# Shaping a minibinder for the repressor DicA

The target, transcriptional repressor DicA from Cyanophyceae (possibly one domain of it): MAQADVTKFGTPVRPTNLIGPQVRYLRERLGLTQDELAGRLSRYGLELDYVKIGQIENGKRRVIDWELVGFARALGVSVDWLLYGDEGRL

The starting 74-residue minibinder: MSLYEEHMETYREFISISPRDLEGRLRLLERLVELYEEIKKKSDDPEEIEEVENQVAAAAEAYERGEKRARAAQ

The two are predicted to dock like this:
Amino acid sequence: MAQADVTKFGTPVRPTNLIGPQVRYLRERLGLTQDELAGRLSRYGLELDYVKIGQIENGKRRVIDWELVGFARALGVSVDWLLYGDEGRL
Amino acid sequence: MSLYEEHMETYREFISISPRDLEGRLRLLERLVELYEEIKKKSDDPEEIEEVENQVAAAAEAYERGEKRARAAQ
């Protein structure tokens, strides 16, 4: 269940990205290391090394729209699923 | 249920079962390939075909990694 922290003015603190947990889950279910995922992503035009993938998985790095599409293609899921997990279409 | 929907459900099941269930994963992979071949013949949507092709590739690679790990554990 998502838990939002709030700023001192009561507005939600937004996570740095939405897809990190889903990327980690799928990567692990597909048996990939972060470095192996980096290699797969390069076939989809992304230059993300294992450090950056780890940062994305841990919610410490933003994901831009080109990268989101590349993750979806490399992991065999919809963008909707990457954003929302079980509530999205696979 | 359409061929595309059946492929999506089969891929979901592949992801959800244990990577160490090699027999189950092989059965699902064979079904994914079978559905993919039918979708290639019948679909007029290149994006649908690409999505299905990516899923077959991902599943095949995952199965091969699981098989390799099982061999290495002996």

The site combines a nonpolar patch around target Leu26 and Leu30, accessible backbone at Arg29, Gly31, Leu75 and Gly76, and the charges of Glu36, Arg40, Arg43 and Arg73. The binder meets it mainly with its first and third helices.

All structures and outcomes here are computed, not measured, with each effect coming from a comparison of scores for predicted interfaces. Each step applies several substitutions to the parent, the best design so far, and they are carried forward only if the variant is superior.

## The first helix and the charged rim

In step 1, binder Arg12 rests on target Leu90 and Ile15 on target Leu26 and Arg29, while Arg65 pairs with target Glu36 and Arg69 hydrogen-bonds to the target's Gly31 backbone. What do R12W, I15M, R65A and R69L do?

They are predicted to weaken binding greatly, and no reliable complex emerges. Removing two polar links while adding bulk to the first helix may be responsible.

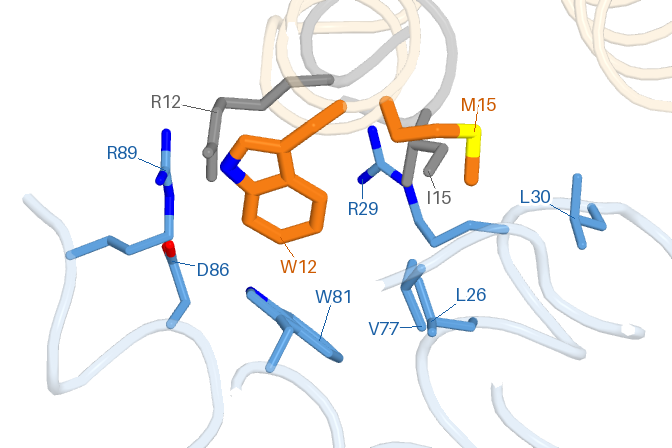
I15M and R12W near target Leu26, Arg29 and Trp81, with old side chains gray, new ones orange and target residues blue. Only one of the repeated predictions is pictured each time, with dashes for its possible hydrogen bonds; the discussion ignores those that don't recur across predictions.

How does step 2 fare with Y11F, I15L, S16D and R31E? Binder Tyr11 hydrogen-bonds to the target's Leu75 backbone, Ile15 and Ser16 make backbone hydrogen bonds with target Arg29, and binder Arg31 has no lasting partner.

The variant is inferior by the score. Leu15 adds target Leu30 and Asp16 bonds to target Tyr25, but Phe11 lacks the hydroxyl for the backbone bond, and binder Glu50 loses its salt bridge to target Arg73. Those losses may outweigh the gains.

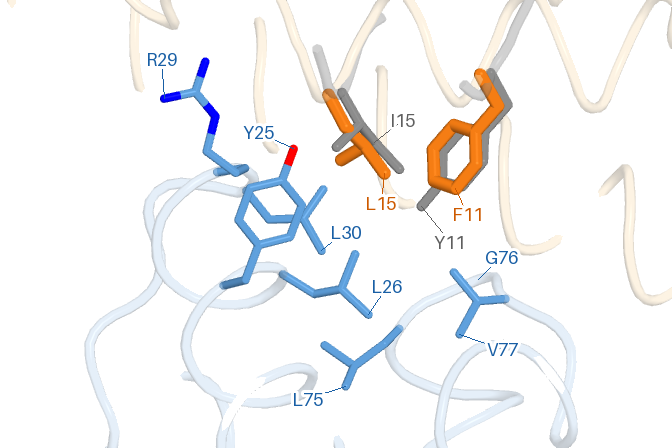
I15L and Y11F beside target Leu26, Leu30 and Leu75.

Binder Ile17 makes a backbone hydrogen bond with target Arg29, Glu61 pairs with target Arg40 and Arg43, and Ala62 lies against target Leu30. What follows from I17V, E61Y and A62N in step 3?

Predicted binding weakens sharply, leaving the binder's placement uncertain. Tyrosine cannot replace the negative charge, and asparagine probably suits a leucine neighbor poorly.

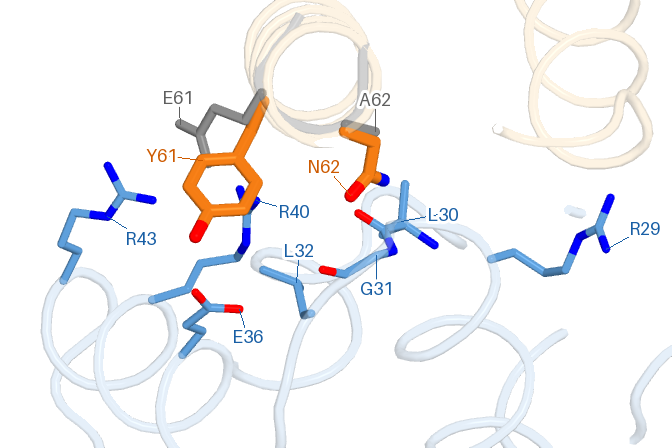
E61Y and A62N, laid onto the parent's pose, near target Leu30, Arg40 and Arg43.

What about I15L, Q55T and E61D in step 4? Binder Ile15 touches target Leu26 and Arg29, Gln55 bonds to the target's Gly76 backbone, and Glu61 bridges target Arg40 and Arg43.

This combination is far superior by the score and becomes the parent. Thr55 keeps the backbone bond and Asp61 keeps target Arg40. Binder Leu15, Tyr11 and Ala58 all gain contact with target Leu30, and Tyr11 also reaches target Val77, although Asn54 leaves target Tyr44. Fuller nonpolar packing is a plausible reason, but step 2 shows that I15L does not guarantee a gain.

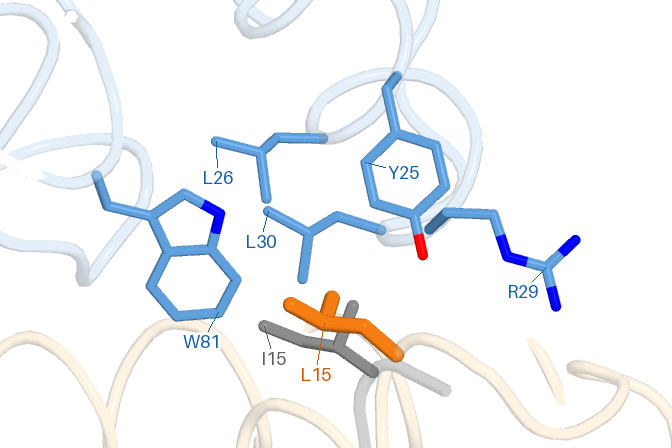
I15L among target Leu26, Arg29 and Leu30.

## Around target Arg29 and Leu30

Step 5 makes Y11F, S16K and R65L. With Tyr11 bonded to the target's Leu75 backbone, Ser16 to target Arg29, and Arg65 paired with target Glu36 but close to the like charge of target Arg40, which way does the balance tip?

The score is essentially unchanged, so the parent stays. Phe11 loses the hydrogen bond and sits against target Leu30 and Trp81, Lys16 retains its backbone bond, and Leu65 leans on target Glu36. New packing and reduced repulsion may offset the lost polar links.

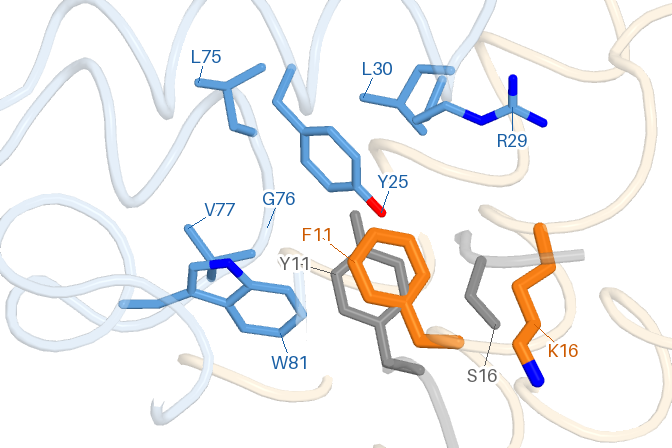
Y11F and S16K with target Arg29, Leu30, Leu75 and Trp81.

Binder Glu9 has no stable target contact, whereas Ser16 and Arg25 both hydrogen-bond with target Arg29. How do E9D, S16L and R25Y affect the design in step 6?

It becomes far inferior by the score, with no trustworthy pose to explain why. Aspartate's low preference for helices is one possible contributor.

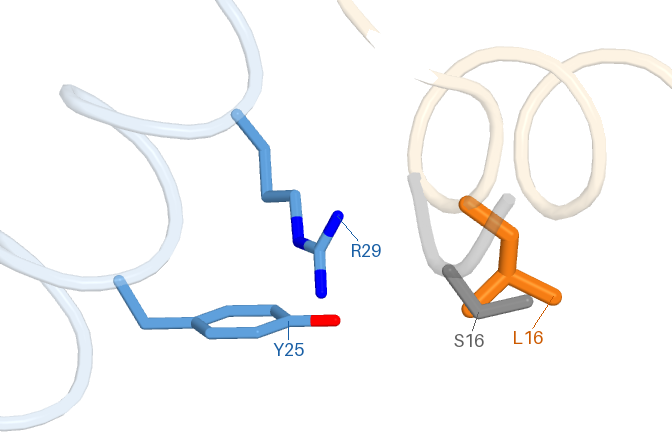
S16L beside target Tyr25 and Arg29.

What happens in step 7 with L15W, P19Q and R65H? Binder Leu15 nestles among target Leu26, Arg29 and Leu30, Pro19 grazes target Arg29, and Arg65 meets target Leu32 and Glu36.

Binding is predicted to weaken greatly, and the binder docks differently. Trp15 and His65 now touch target Tyr84, while Gln19 bonds to target Asp80, Gly85 and Asp86. Tryptophan may be too large for the space leucine fills.

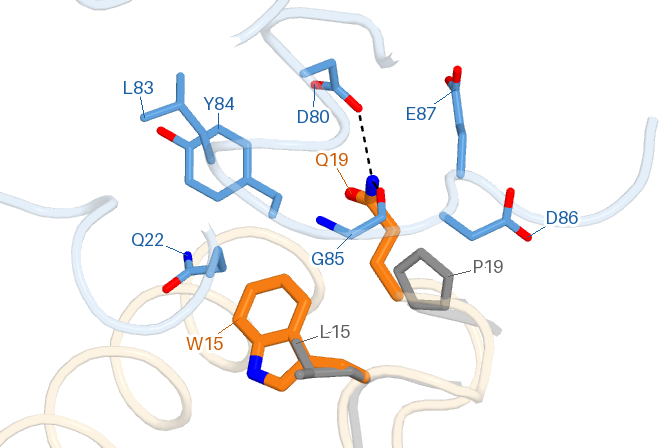
L15W and P19Q near target Asp80, Tyr84 and Asp86, with the parent laid onto the new pose.

In step 8, binder Tyr11 and Ala62 share target Leu30, Asn54 touches target Arg73, and Arg65 pairs with target Glu36. Where do Y11F, N54S, A62L and R65N lead?

They give a design that is far inferior by the score and cannot be placed reliably. Since step 5 tolerates Phe11, crowding by binder Leu62 is a reasonable suspect, though it is not tested alone.

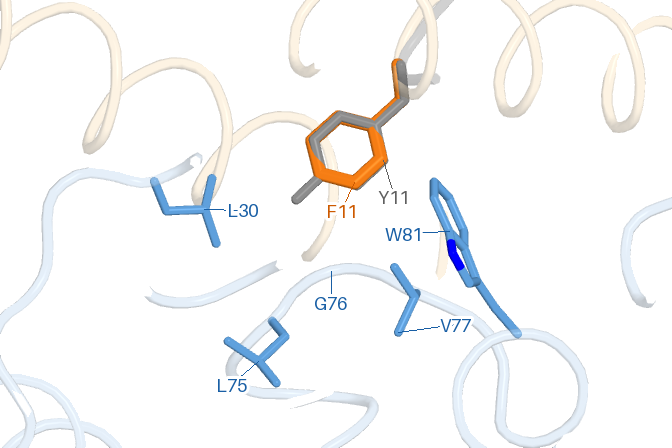
Y11F, laid onto the parent's pose, near target Leu30, Leu75 and Gly76.

## The edges near target Asp86 and Arg73

What comes of Y4F, M8L, R12K and R25V in step 9? Binder Tyr4 and Met8 skim the target's Gly76 to Ser78 loop, Arg12 touches target Asp86, and Arg25 bonds to the target's Arg29 backbone.

The set is predicted to weaken binding. Leu8 and Lys12 reach target Leu90, and Lys12 also meets target Trp81 and Asp86, but Phe4 and Val25 have no lasting contacts. Extra packing at this edge apparently fails to repay what is lost.

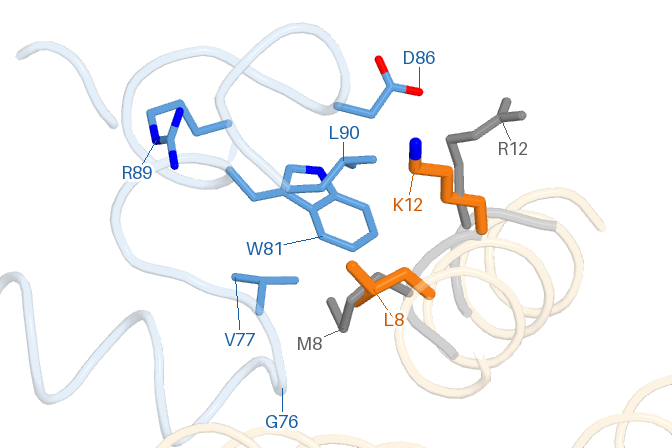
R12K and M8L near target Trp81, Asp86 and Leu90.

Binder Pro19 and Arg25 lie by target Arg29, Asn54 rests on target Arg73, and Thr55 bonds to the target's Gly76 backbone. How does step 10 turn out with P19K, R25K, N54R and T55N?

A large weakening of binding is predicted, without a dependable arrangement of the chains. Binder Arg54 might repel target Arg73, and losing proline might loosen the binder's loop.

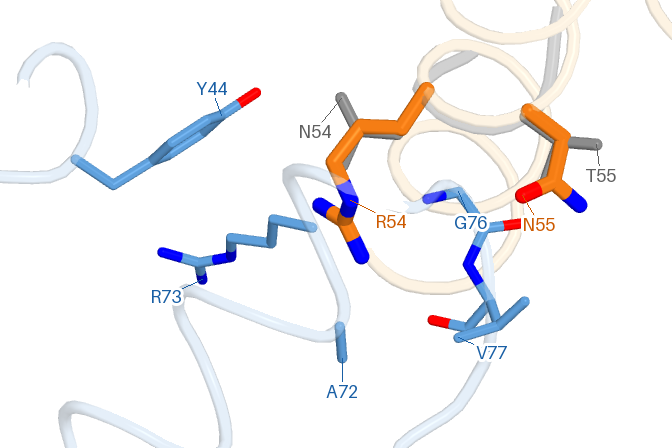
N54R and T55N, laid onto the parent's pose, by target Tyr44, Arg73 and Gly76.

Step 11 brings R12Q, K40R, N54S and R65N. Binder Arg12, Asn54 and Arg65 contact target Asp86, Arg73 and Glu36 respectively, while binder Lys40 has no regular partner. Does the exchange help or hurt?

By the score, the result is inferior. Ser54 still touches target Arg73, but Gln12 disengages, Asn65 only brushes the target, and Leu15 loses target Leu26. Thinner packing may count for more than the salt bridges gained by binder Asp61 and Arg69.

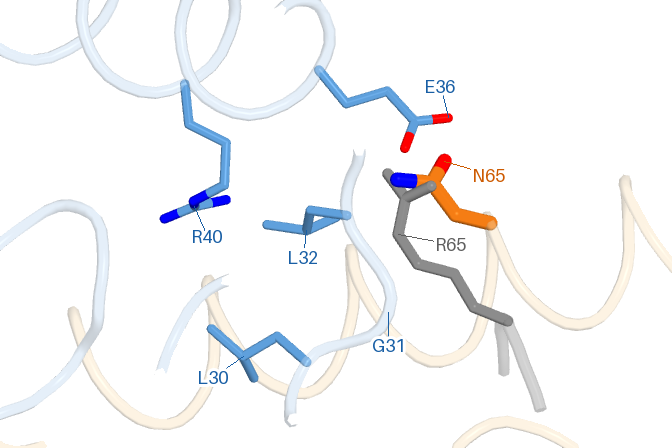
R65N beside target Leu32, Glu36 and Arg40.

What if step 12 applies R12W, R25Q and N54Y, replacing side chains that meet target Asp86, Arg29 and Arg73 respectively?

Predicted binding holds about level, and the parent is retained. Trp12 settles against target Leu26, Val77 and Trp81, and Tyr54 lies along target Tyr44 and hydrogen-bonds to target Arg73. However, Gln25 loses contact, Tyr11 leaves target Val77 and Ala58 leaves target Leu30, so gains and losses may cancel.

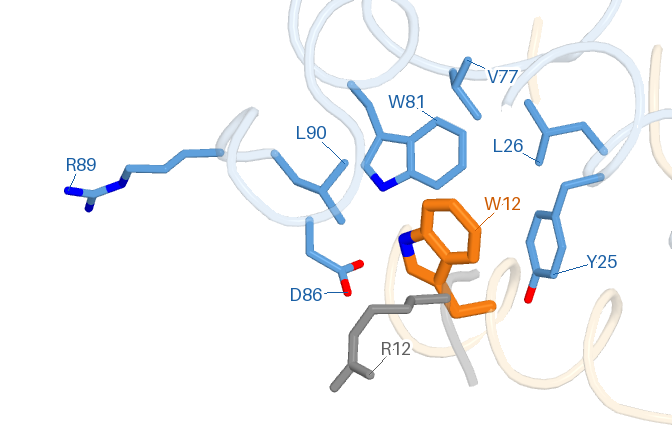
R12W with target Leu26, Val77 and Trp81.

## The face of the third helix

Binder Ser18 lightly touches target Arg29, while Asn54, Thr55 and Ala62 meet target Arg73, Gly76 and Leu30 respectively. What is the effect of S18Q, N54K, T55V and A62L in step 13?

The variant is far inferior by the score, and its docking is unresolved. Valine lacks threonine's hydroxyl, lysine brings a positive charge toward target Arg73, and leucine may overfill alanine's space. Any of these could contribute.

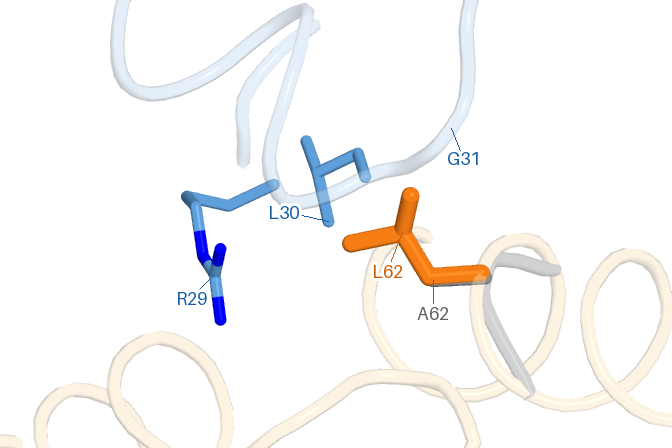
A62L, laid onto the parent's pose, near target Arg29, Leu30 and Gly31.

How do E48L, T55N, D61Y and R65N perform in step 14? Binder Glu48 makes no persistent contact, Thr55 bonds to target Gly76, and Asp61 and Arg65 form salt bridges with target Arg40 and Glu36.

They are predicted to weaken binding severely, yielding no credible complex. Neither salt bridge can survive these neutral replacements, which is a possible cause.

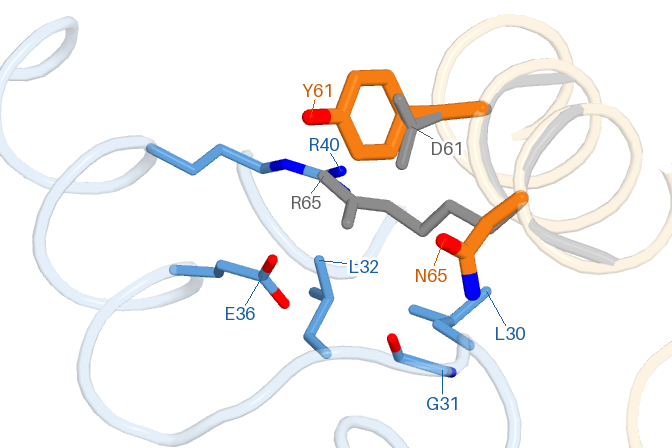
R65N and D61Y, laid onto the parent's pose, by target Glu36 and Arg40.

In step 15, binder Glu9 is free of steady contacts, Tyr11 covers target Leu30, Gly76 and Val77, Arg12 touches target Asp86, and Asp61 pairs with target Arg40. What do E9W, Y11L, R12H and D61W bring?

The design proves far inferior by the score, with no convincing pose. Losing the ring at binder position 11 and the acid at 61 could undermine both contacting helices.

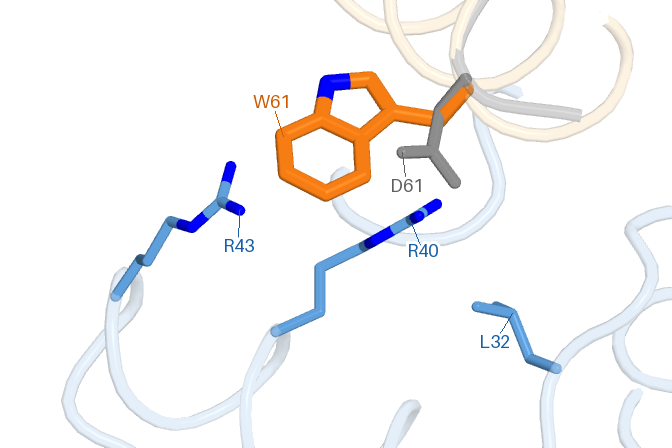
D61W, laid onto the parent's pose, near target Leu32, Arg40 and Arg43.

## Around target Gly31 and Leu32

How does step 16 compare, with M8N, R25F, E30K and R65I? Binder Met8 grazes target Gly76 and Val77, and binder Glu30 has no steady partner. Arg25 bonds to the target's Arg29 backbone and Arg65 pairs with target Glu36, each also lying near a positive target side chain.

These substitutions are predicted to strengthen binding, and the variant becomes the parent. Ile65 rests on target Leu32 and Glu36, while Asn8 and Phe25 make only glancing contacts and Lys30 no lasting one. Binder Phe14, Pro19 and Asn54 gain target Leu30, Gly31 and Tyr44 respectively, although some contacts go, including Ser16's backbone bond. Less charge repulsion with packing preserved may explain the gain.

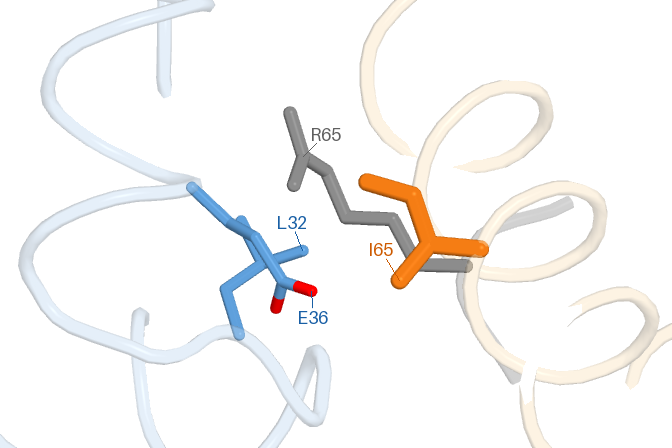
R65I by target Leu32 and Glu36, with the earlier binder laid onto the new pose.

Binder Tyr4 and Phe25 now only skim the target, Ile17 makes a backbone bond with target Arg29, and Ala62 sits on target Leu30. What results from Y4R, I17L, F25L and A62T in step 17?

The outcome is inferior by the score. Thr62 adds a hydrogen bond to target Arg40, but Leu17 loses its backbone bond, Leu25 loses contact and Arg4 stays marginal. Binder Tyr11 also leaves target Leu30, suggesting that the central packing is disturbed.

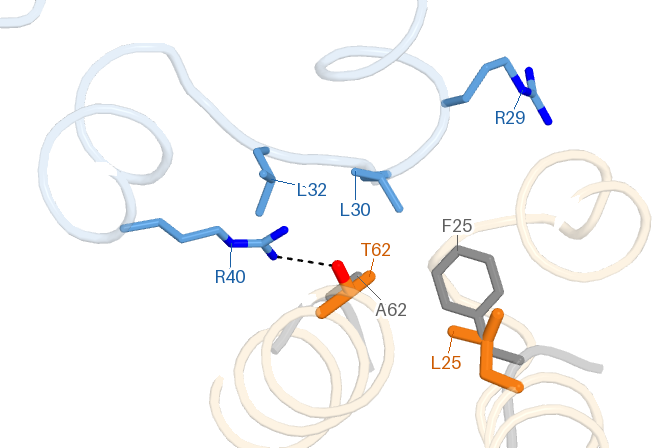
A62T and F25L near target Arg29, Leu30 and Arg40.

What do S16P, P19R, E51I and A57Y do in step 18? Binder Pro19 lies against target Gly31, while Ser16, Glu51 and Ala57 make only faint contacts.

Binding is predicted to weaken greatly. Pro16 meets target Gly31 and Ile51 meets target Val77 and Ser78, but Arg19 and Tyr57 hardly engage. Binder Tyr11 loses target Gly76, and Phe14 loses target Leu30. Adding proline to the helix while removing it from the loop may distort this region.

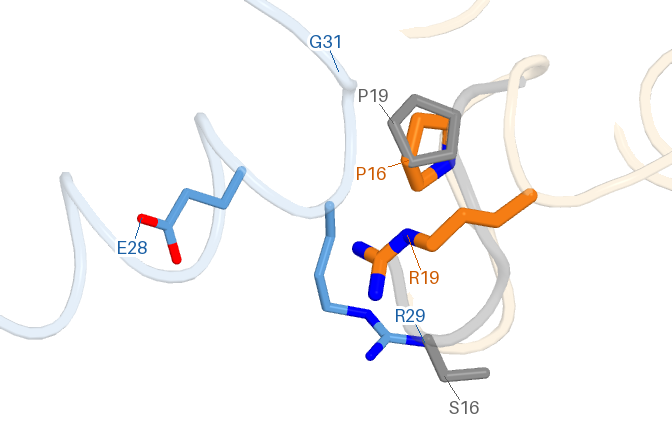
P19R and S16P near target Glu28, Arg29 and Gly31, with the parent laid onto the new pose.

## The whole interface

The best design comes from step 16 and is far superior to the start by the score. It carries I15L, Q55T and E61D from step 4, plus M8N, R25F, E30K and R65I, and its interface is predicted with confidence.

Its sequence: MSLYEEHNETYREFLSISPRDLEGFLRLLKRLVELYEEIKKKSDDPEEIEEVENTVAAAADAYEIGEKRARAAQ

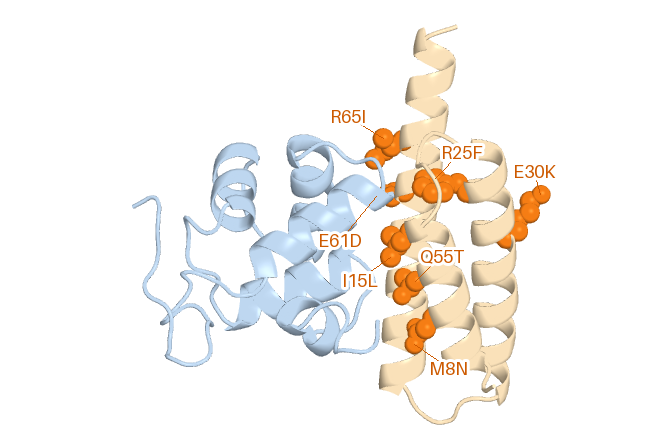
The final complex, with the target pale blue, the binder pale orange and side chains that differ from the start as orange spheres.

Because substitutions always come in groups, preferences at single positions are inferences. The predictions favor a nonpolar cluster around target Leu30, built from binder Tyr11, Phe14, Leu15 and a small Ala62. Hydrogen bonds involving backbone surround it: Tyr11 to target Leu75, Leu15 and Ile17 to target Arg29, Thr55 to target Gly76, and Arg69 to target Gly31, where binder Pro19 also rests.

At the rim, they favor acids at binder positions 50 and 61, facing target Arg73 and the Arg40 and Arg43 pair. Binder position 65 accommodates isoleucine or leucine, position 25 can do without arginine, and positions 12 and 54 accept aromatic rings with no net gain.

The predictions argue against aromatic residues at binder position 61, anything larger than alanine at 62, tryptophan at 15, positive charge at 54, asparagine or valine at 55, asparagine at 65 and replacement of Pro19. Every variant with one of these is inferior by the score.